The target was the UbiC transcription regulator-associated domain-containing protein from Gammaproteobacteria.

Target sequence: MLRPASAHVAEAFGINEGENVIHLRTLRRVNGVALCLIDHYFADLRFWPVLQTFSHGSLHDLLRDRLDVELTRVRTKISARRAQAKESKLLEIPNMAPLLCVRTLNSREGESLTAEYSVSLTRADMIEFTMEH

Starting minibinder: SSSNSPKFTVRLKLPGGLELEVKRMEAEETDDEVKITLYLEDDNGKKYPVVLTFRLKKGISSSIKKNLVEIIAMIFSALDAIADALGIPDERI

Predicted structure:
Amino acid sequence: MLRPASAHVAEAFGINEGENVIHLRTLRRVNGVALCLIDHYFADLRFWPVLQTFSHGSLHDLLRDRLDVELTRVRTKISARRAQAKESKLLEIPNMAPLLCVRTLNSREGESLTAEYSVSLTRADMIEFTMEH
Amino acid sequence: SSSNSPKFTVRLKLPGGLELEVKRMEAEETDDEVKITLYLEDDNGKKYPVVLTFRLKKGISSSIKKNLVEIIAMIFSALDAIADALGIPDERI
Repeated sequence: MLRPASAHVAEAFGINEGENVIHLRTLRRVNGVALCLIDHYFADLRFWPVLQTFSHGSLHDLLRDRLDVELTRVRTKISARRAQAKESKLLEIPNMAPLLCVRTLNSREGESLTAEYSVSLTRADMIEFTMEH
Repeated sequence: SSSNSPKFTVRLKLPGGLELEVKRMEAEETDDEVKITLYLEDDNGKKYPVVLTFRLKKGISSSIKKNLVEIIAMIFSALDAIADALGIPDERI
């Protein structure tokens, strides 16, 4: 949907707070079980006629095939936090469950401007990190 | 060059009993990008190469090979690309 940019979203795109941005929220499931919840933000409103049609499938294929957008990662921030009530309901996990939060700035290939800002929330029990010394 | 890099294991447990492990990682650097290939395997030994592309600032490409925190960040940033390689659809809500 189109919505006013929060301060953090506006900073990600270098626009004024309250300017309209595209916001899509997606969920990925395996056999009906929630995996991750992602908020996608785009500042180029010319994408909206295409992006508003998205309901199911590959968002990245839609971007490439319909908008000629290939993304490359510019900055990634990783944190952990507890799920809020809304997120727990959508992910079908206990209240206050731990989540991995990944915030990504993406640019189009060959461009320096931010094309997408995304916030991904993943169940913390899906990643095991092992380092041997 | 890195001759003694830390060994990393990332396992993904997906609903429905599917588990994947990152077996190795390769990096290919250009002037302004690095391409990371993660080689995942499922429990049956089926292999899935997952390619990630990152924009690099000039003069900092070696930091990916040396910095544990950046390696971890790269692996976690790969979750979306891994889901894509597995064919897991996005569902708008």

All structures and binding outcomes here were predicted from modeled interfaces, not measured.

Mutating the binder's alanine 78 to asparagine had a negative predicted effect. Ala78, in the second helix, had no steady contact with the target, and the variant could not be placed reliably. Asparagine suits helices less well than alanine, so it may have disturbed the binder's own fold.

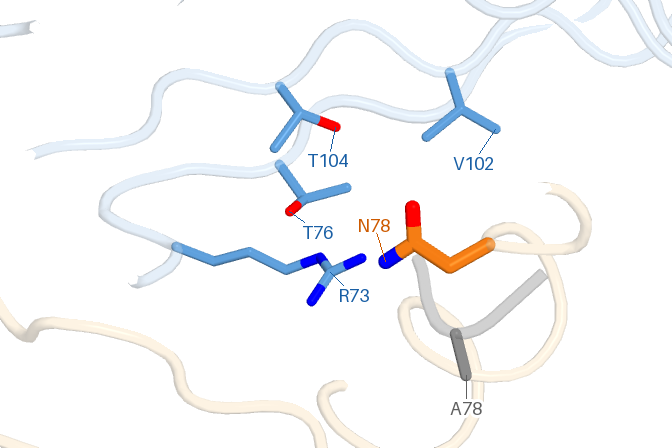
Alanine 78 to asparagine, with the old side chain in gray, the new in orange, and target Arg73, Thr76, Val102 and Thr104 in blue. In every panel, a dashed line is a polar contact in that particular model; the description keeps to bonds found in a majority of the models.

Changing arginine 92 to lysine was predicted to be neutral. In the fifth strand, lysine still lay against target Leu24, Phe54 and Ser55 and kept the backbone pairing with Ser55. Arginine's hydrogen bonds to the backbone of target Gln52 and Phe54 disappeared, suggesting that they were dispensable.

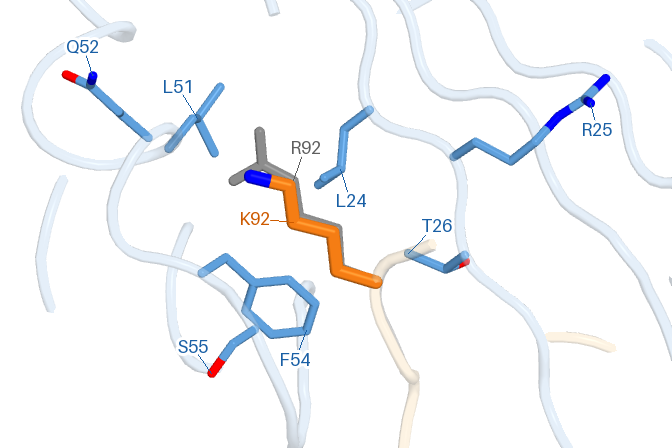
Arginine 92 to lysine, near target Leu24, Gln52, Phe54 and Ser55.

For alanine 83 to phenylalanine, the predicted effect was positive, and this variant became the incumbent, the design to beat. From the second helix, alanine had touched only target Arg28, whereas the ring also reached Leu35 and Cys36, probably covering nonpolar surface that a methyl group could not. Binder Ile88 also gained a backbone hydrogen bond to target Arg28.

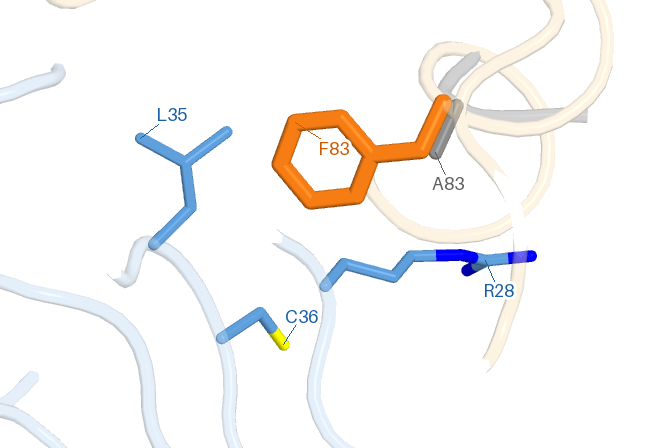
Alanine 83 to phenylalanine, beside target Arg28, Leu35 and Cys36.

Arginine 55 to glycine left predicted binding about the same. This fourth-strand position lost its packing against target Thr72 and Val74 and its hydrogen bonds to Ser107, Arg108 and Glu111. Its backbone pairing with target Arg73 survived and may have mattered more than the side chain.

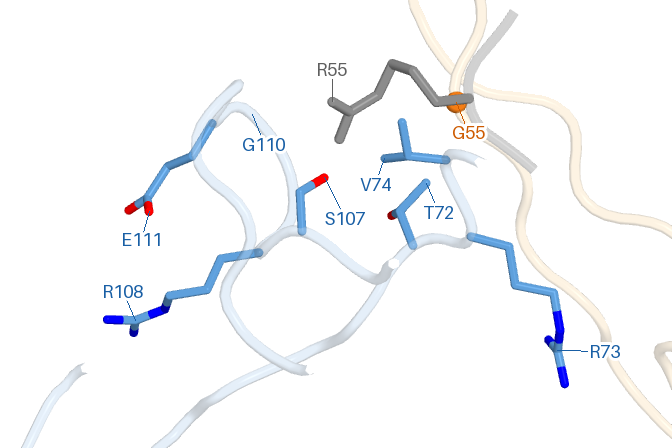
Arginine 55 to glycine, with target Thr72, Arg73, Val74 and Ser107.

The next variant combined arginine 11 to methionine, lysine 13 to leucine, proline 89 to lysine and arginine 92 to tyrosine, with a strongly negative predicted effect. Binder Arg11, Lys13 and Arg92 had paired with the backbone of target Glu128, Met126 and Ser55, respectively, while Pro89 had rested on target His56 and Gly57. No dependable complex emerged, so the cause remained unclear.

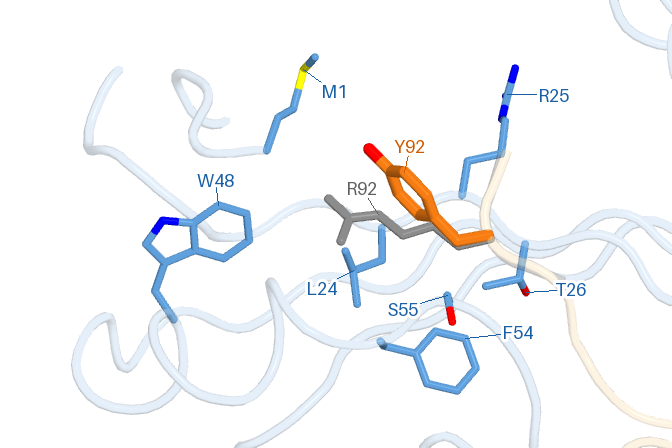
Arginine 92 to tyrosine, near target Leu24, Trp48, Phe54 and Ser55.

Pairing isoleucine 88 to serine with aspartate 90 to arginine gave a negative prediction. In the loop, Ser88 lost isoleucine's packing against target Arg28 and Val30, though it bonded to the Arg29 backbone. In the fifth strand, Arg90 gained a hydrogen bond to target His40 but put a positive charge beside target Arg28, formerly a salt-bridge partner. Either repulsion or lost packing could have been responsible.

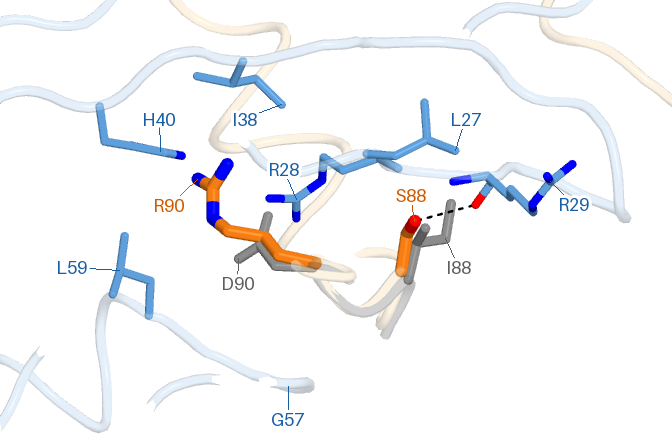
Aspartate 90 to arginine and isoleucine 88 to serine, around target Arg28, Arg29 and His40.

Leucine 52 to phenylalanine made no appreciable predicted difference. The ring, on the fourth strand, settled against target Arg73, which leucine had only grazed, but the added contact apparently offered little.

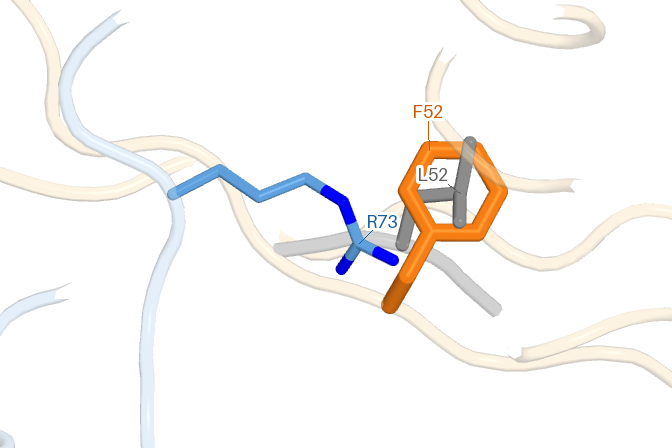
Leucine 52 to phenylalanine, beside target Arg73.

Together, arginine 11 to phenylalanine, glutamate 33 to aspartate, leucine 52 to valine and aspartate 90 to asparagine had a positive predicted effect, and all were carried forward. Phe11 lay against target Thr130 and paired with its backbone instead of Glu128, shifting the first strand's register. Asp33, in the third strand, hydrogen-bonded to target Thr72, and Val52 contacted target Arg73. Asn90 traded the salt bridge for hydrogen bonds to target Thr26 and Arg28, so a negative charge there appeared unnecessary. No single mutation could be credited.

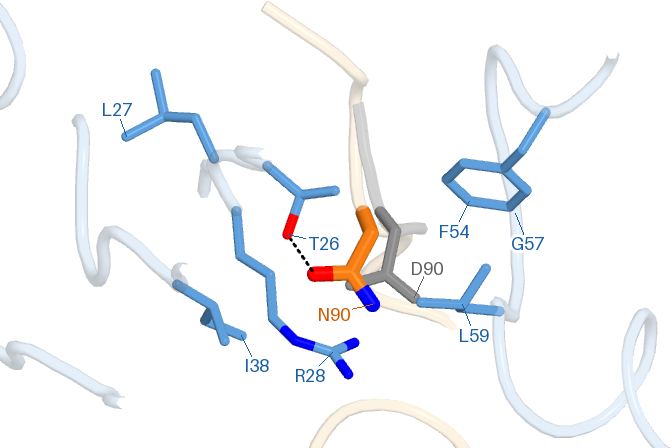
Aspartate 90 to asparagine, among target Thr26, Arg28, Phe54 and Gly57.

With lysine 13 to glutamate, isoleucine 72 to aspartate, alanine 78 to asparagine and aspartate 84 to serine, the predicted effect was strongly negative. The binding mode became uncertain, leaving the old contacts as clues. Lys13 had lain against target Glu128, which could repel a glutamate. In the second helix, Ile72 had touched target Phe129 and Met131, poor partners for a charge, and Asp84 had formed a salt bridge with target Arg28. Asn78 had already been unfavorable alone.

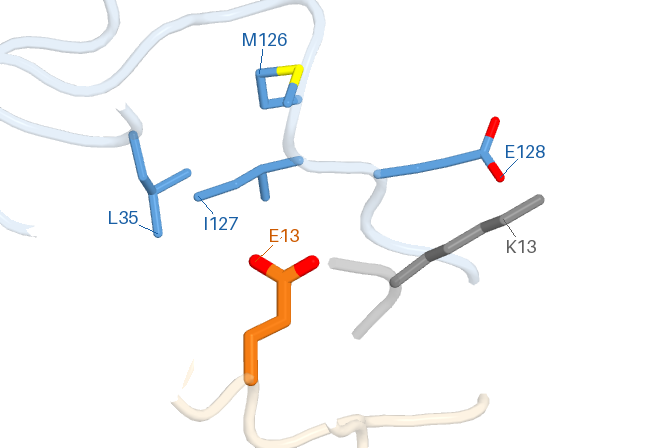
Lysine 13 to glutamate, overlaid on the incumbent's pose near target Met126, Ile127 and Glu128.

A variant carrying lysine 13 to asparagine, aspartate 80 to tyrosine, phenylalanine 83 to tryptophan and isoleucine 93 to phenylalanine drew a negative prediction. In the second helix, Tyr80 reached target Ile38, His40 and His60 but gave up the Arg28 salt bridge, while Trp83 exchanged target Cys36 for Ile127. Terminal Phe93 added contacts with target Thr26 and Leu37. Asn13 paired with target Met126 as the first strand returned to its earlier register. That shift or the lost salt bridge may have outweighed the extra packing.

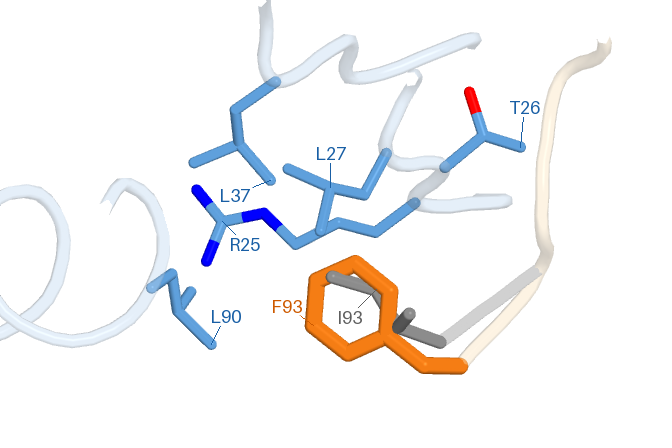
Isoleucine 93 to phenylalanine, with target Arg25, Thr26, Leu27, Leu37 and Leu90.

Trimming isoleucine 93 to alanine had a neutral predicted effect. The terminal residue lost contact with target Leu27 and Leu90 but stayed paired with the Arg25 backbone. A new salt bridge between binder Glu91 and target Arg29 may have compensated.

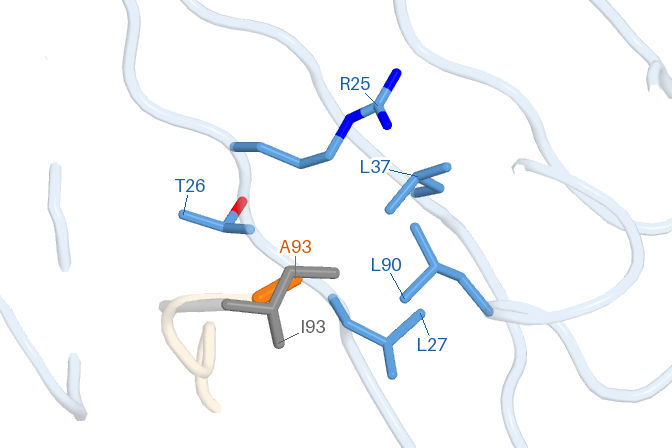
Isoleucine 93 to alanine, near target Arg25, Leu27 and Leu90.

When threonine 9 to histidine, leucine 14 to aspartate, phenylalanine 83 to threonine and isoleucine 93 to tyrosine were combined, the predicted effect was sharply negative, and no trustworthy arrangement was found. Thr9 and Ile93 had paired with the backbone of target Glu132 and Arg25. Leu14 had touched target Ile127, and Phe83 target Leu35 and Cys36, so polar replacements at these nonpolar contacts were plausible causes.

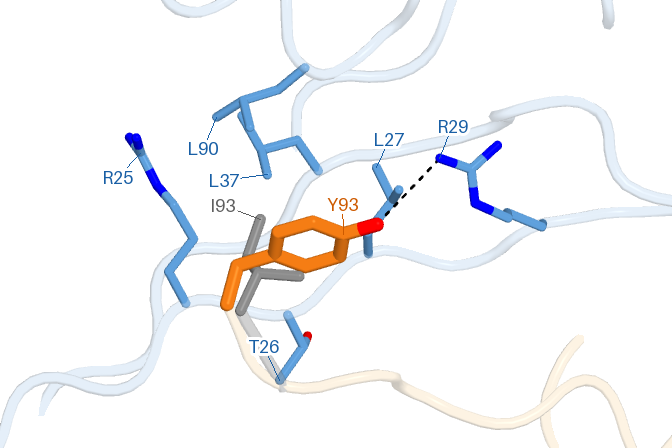
Isoleucine 93 to tyrosine, beside target Arg25, Leu27, Arg29 and Leu37.

Leucine 68 to proline produced a positive predicted effect and joined the incumbent. Both residues touched target Met131 from the second helix, so the local contact did not explain the gain, and proline often disrupts helices. The benefit may have been indirect: binder Leu12 gained packing against target Ile127 and Phe129, and Pro15 a backbone hydrogen bond to target Asn31, although Val10 lost touch with target Phe129.

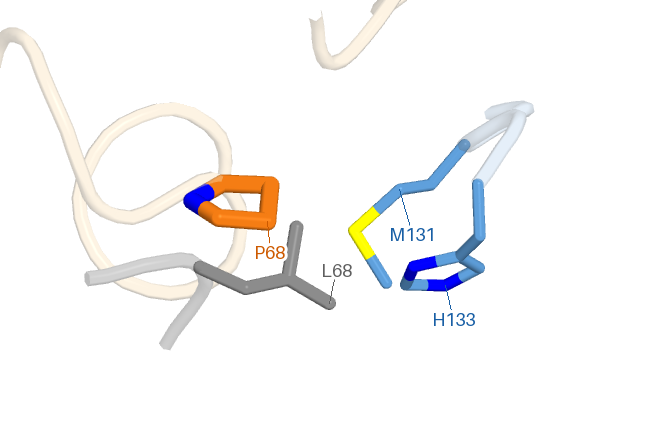
Leucine 68 to proline, next to target Met131 and His133.

For threonine 53 to isoleucine, the prediction was essentially unchanged. This fourth-strand residue added contact with target Glu70 and kept its hydrogen bonds to Thr72 and Arg73, which used its backbone and needed no hydroxyl group.

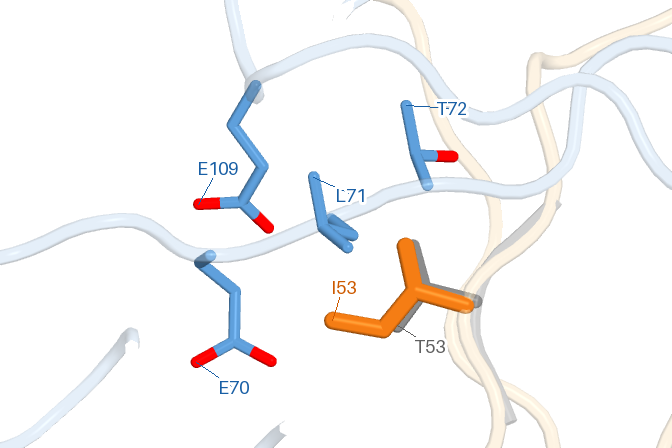
Threonine 53 to isoleucine, near target Glu70, Leu71 and Thr72.

Proline 89 to alanine was also predicted to be neutral. Alanine rested on target His56 and Gly57 as proline had, suggesting that this loop did not depend on the rigid ring.

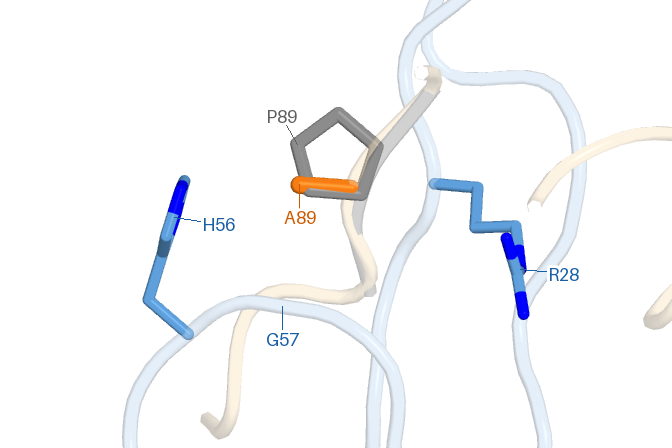
Proline 89 to alanine, with target Arg28, His56 and Gly57.

Switching proline 15 to leucine brought no clear predicted change. This first-strand position kept contact with target Val30 but lost Asn31, Val33, Leu35 and Met126. Gains elsewhere, including a hydrogen bond from binder Ser77 to target Thr76, may have balanced the losses.

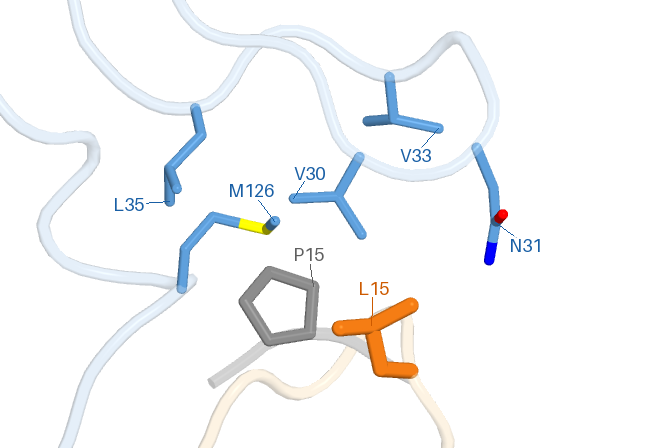
Proline 15 to leucine, among target Val30, Asn31, Val33, Leu35 and Met126.

Combining isoleucine 88 to glutamine with isoleucine 93 to alanine had a positive predicted effect, and both were kept. Unlike the earlier serine, Gln88 preserved packing against target Val30, and its amide bonded to the Asn31 backbone. Binder Pro89 moved from target His56 and Gly57 to pair with Arg29, while Ala93 again let go of target Leu27 and Leu90. Because Ala93 alone had been neutral, glutamine was the likelier contributor, though that test used an earlier incumbent.

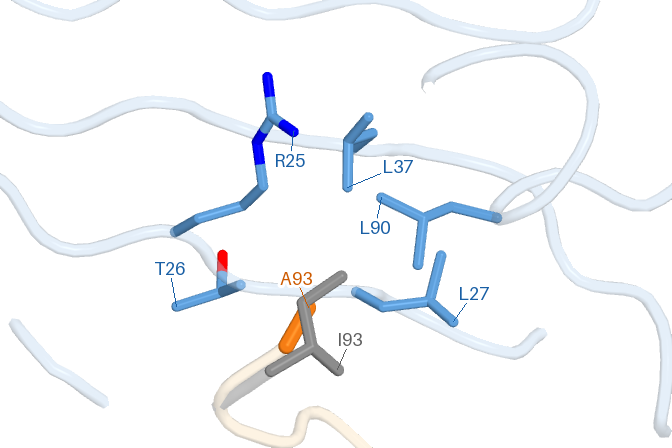
Isoleucine 93 to alanine, alongside target Arg25, Thr26, Leu27 and Leu90.

Shortening glutamate 91 to aspartate had a negative predicted effect. The fifth-strand residue stayed paired with target Leu27 and even gained a hydrogen bond to His56, so the contacts did not explain the result. Aspartate's weaker preference for strands was one possibility.

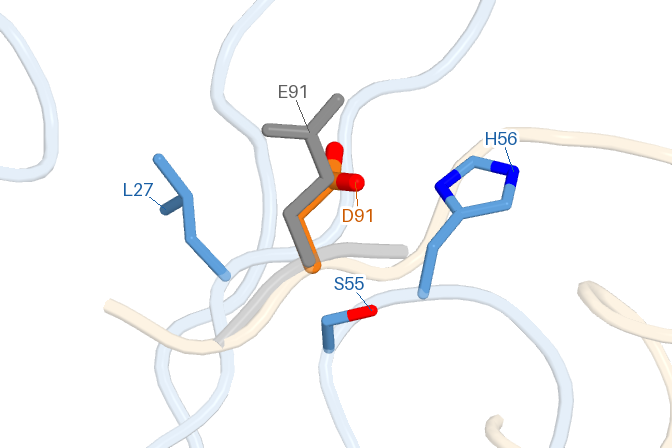
Glutamate 91 to aspartate, near target Leu27, Ser55 and His56.

The best design carried Phe11, Asp33, Val52, Pro68, Phe83, Gln88, Asn90 and Ala93. Its interface was modeled with confidence, and the predicted effect relative to the start was strongly positive.

Final sequence: SSSNSPKFTVFLKLPGGLELEVKRMEAEETDDDVKITLYLEDDNGKKYPVVVTFRLKKGISSSIKKNPVEIIAMIFSALDAIFDALGQPNERA

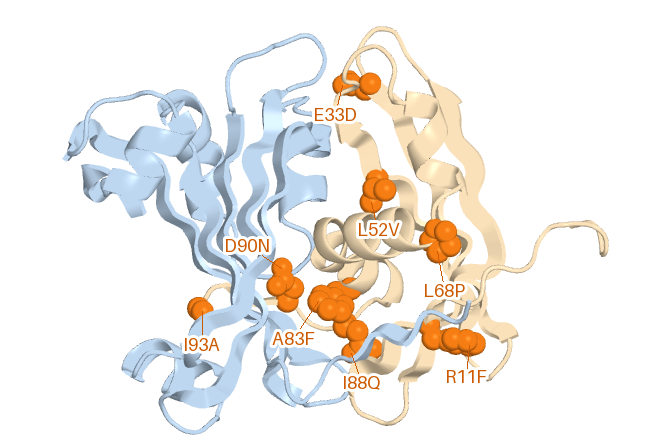
The final complex, with the target in pale blue, the binder in pale orange and the mutated side chains as orange spheres.

Overall, the predictions favored a binder that paired backbones with this target: positions 9, 11 and 13 with target Glu132, Thr130 and Glu128, positions 53 and 55 with target Arg73, and positions 89 to 93 with target Arg25, Leu27, Arg29, Ser55 and Gly57. Side chains at binder positions 53, 55, 89, 92 and 93 tolerated the single replacements tried, whereas 91 preferred glutamate to aspartate.

The favored side chains were phenylalanine at 83 against target Leu35 and Cys36, proline at 68 beside target Met131, and probably glutamine at 88, which could both pack and hydrogen-bond. The best model also kept nonpolar residues at 12, 14, 72 and 76 against the target's Ile127, Phe129 and Met131 surface, and surrounded target Arg28 with aspartates at 80 and 84 and a neutral amide at 90. The predictions argued against asparagine at 78 and, less certainly because the mutations came in groups, against a positive charge at 90, charges at 14 or 72, and removing the acids at 80 or 84.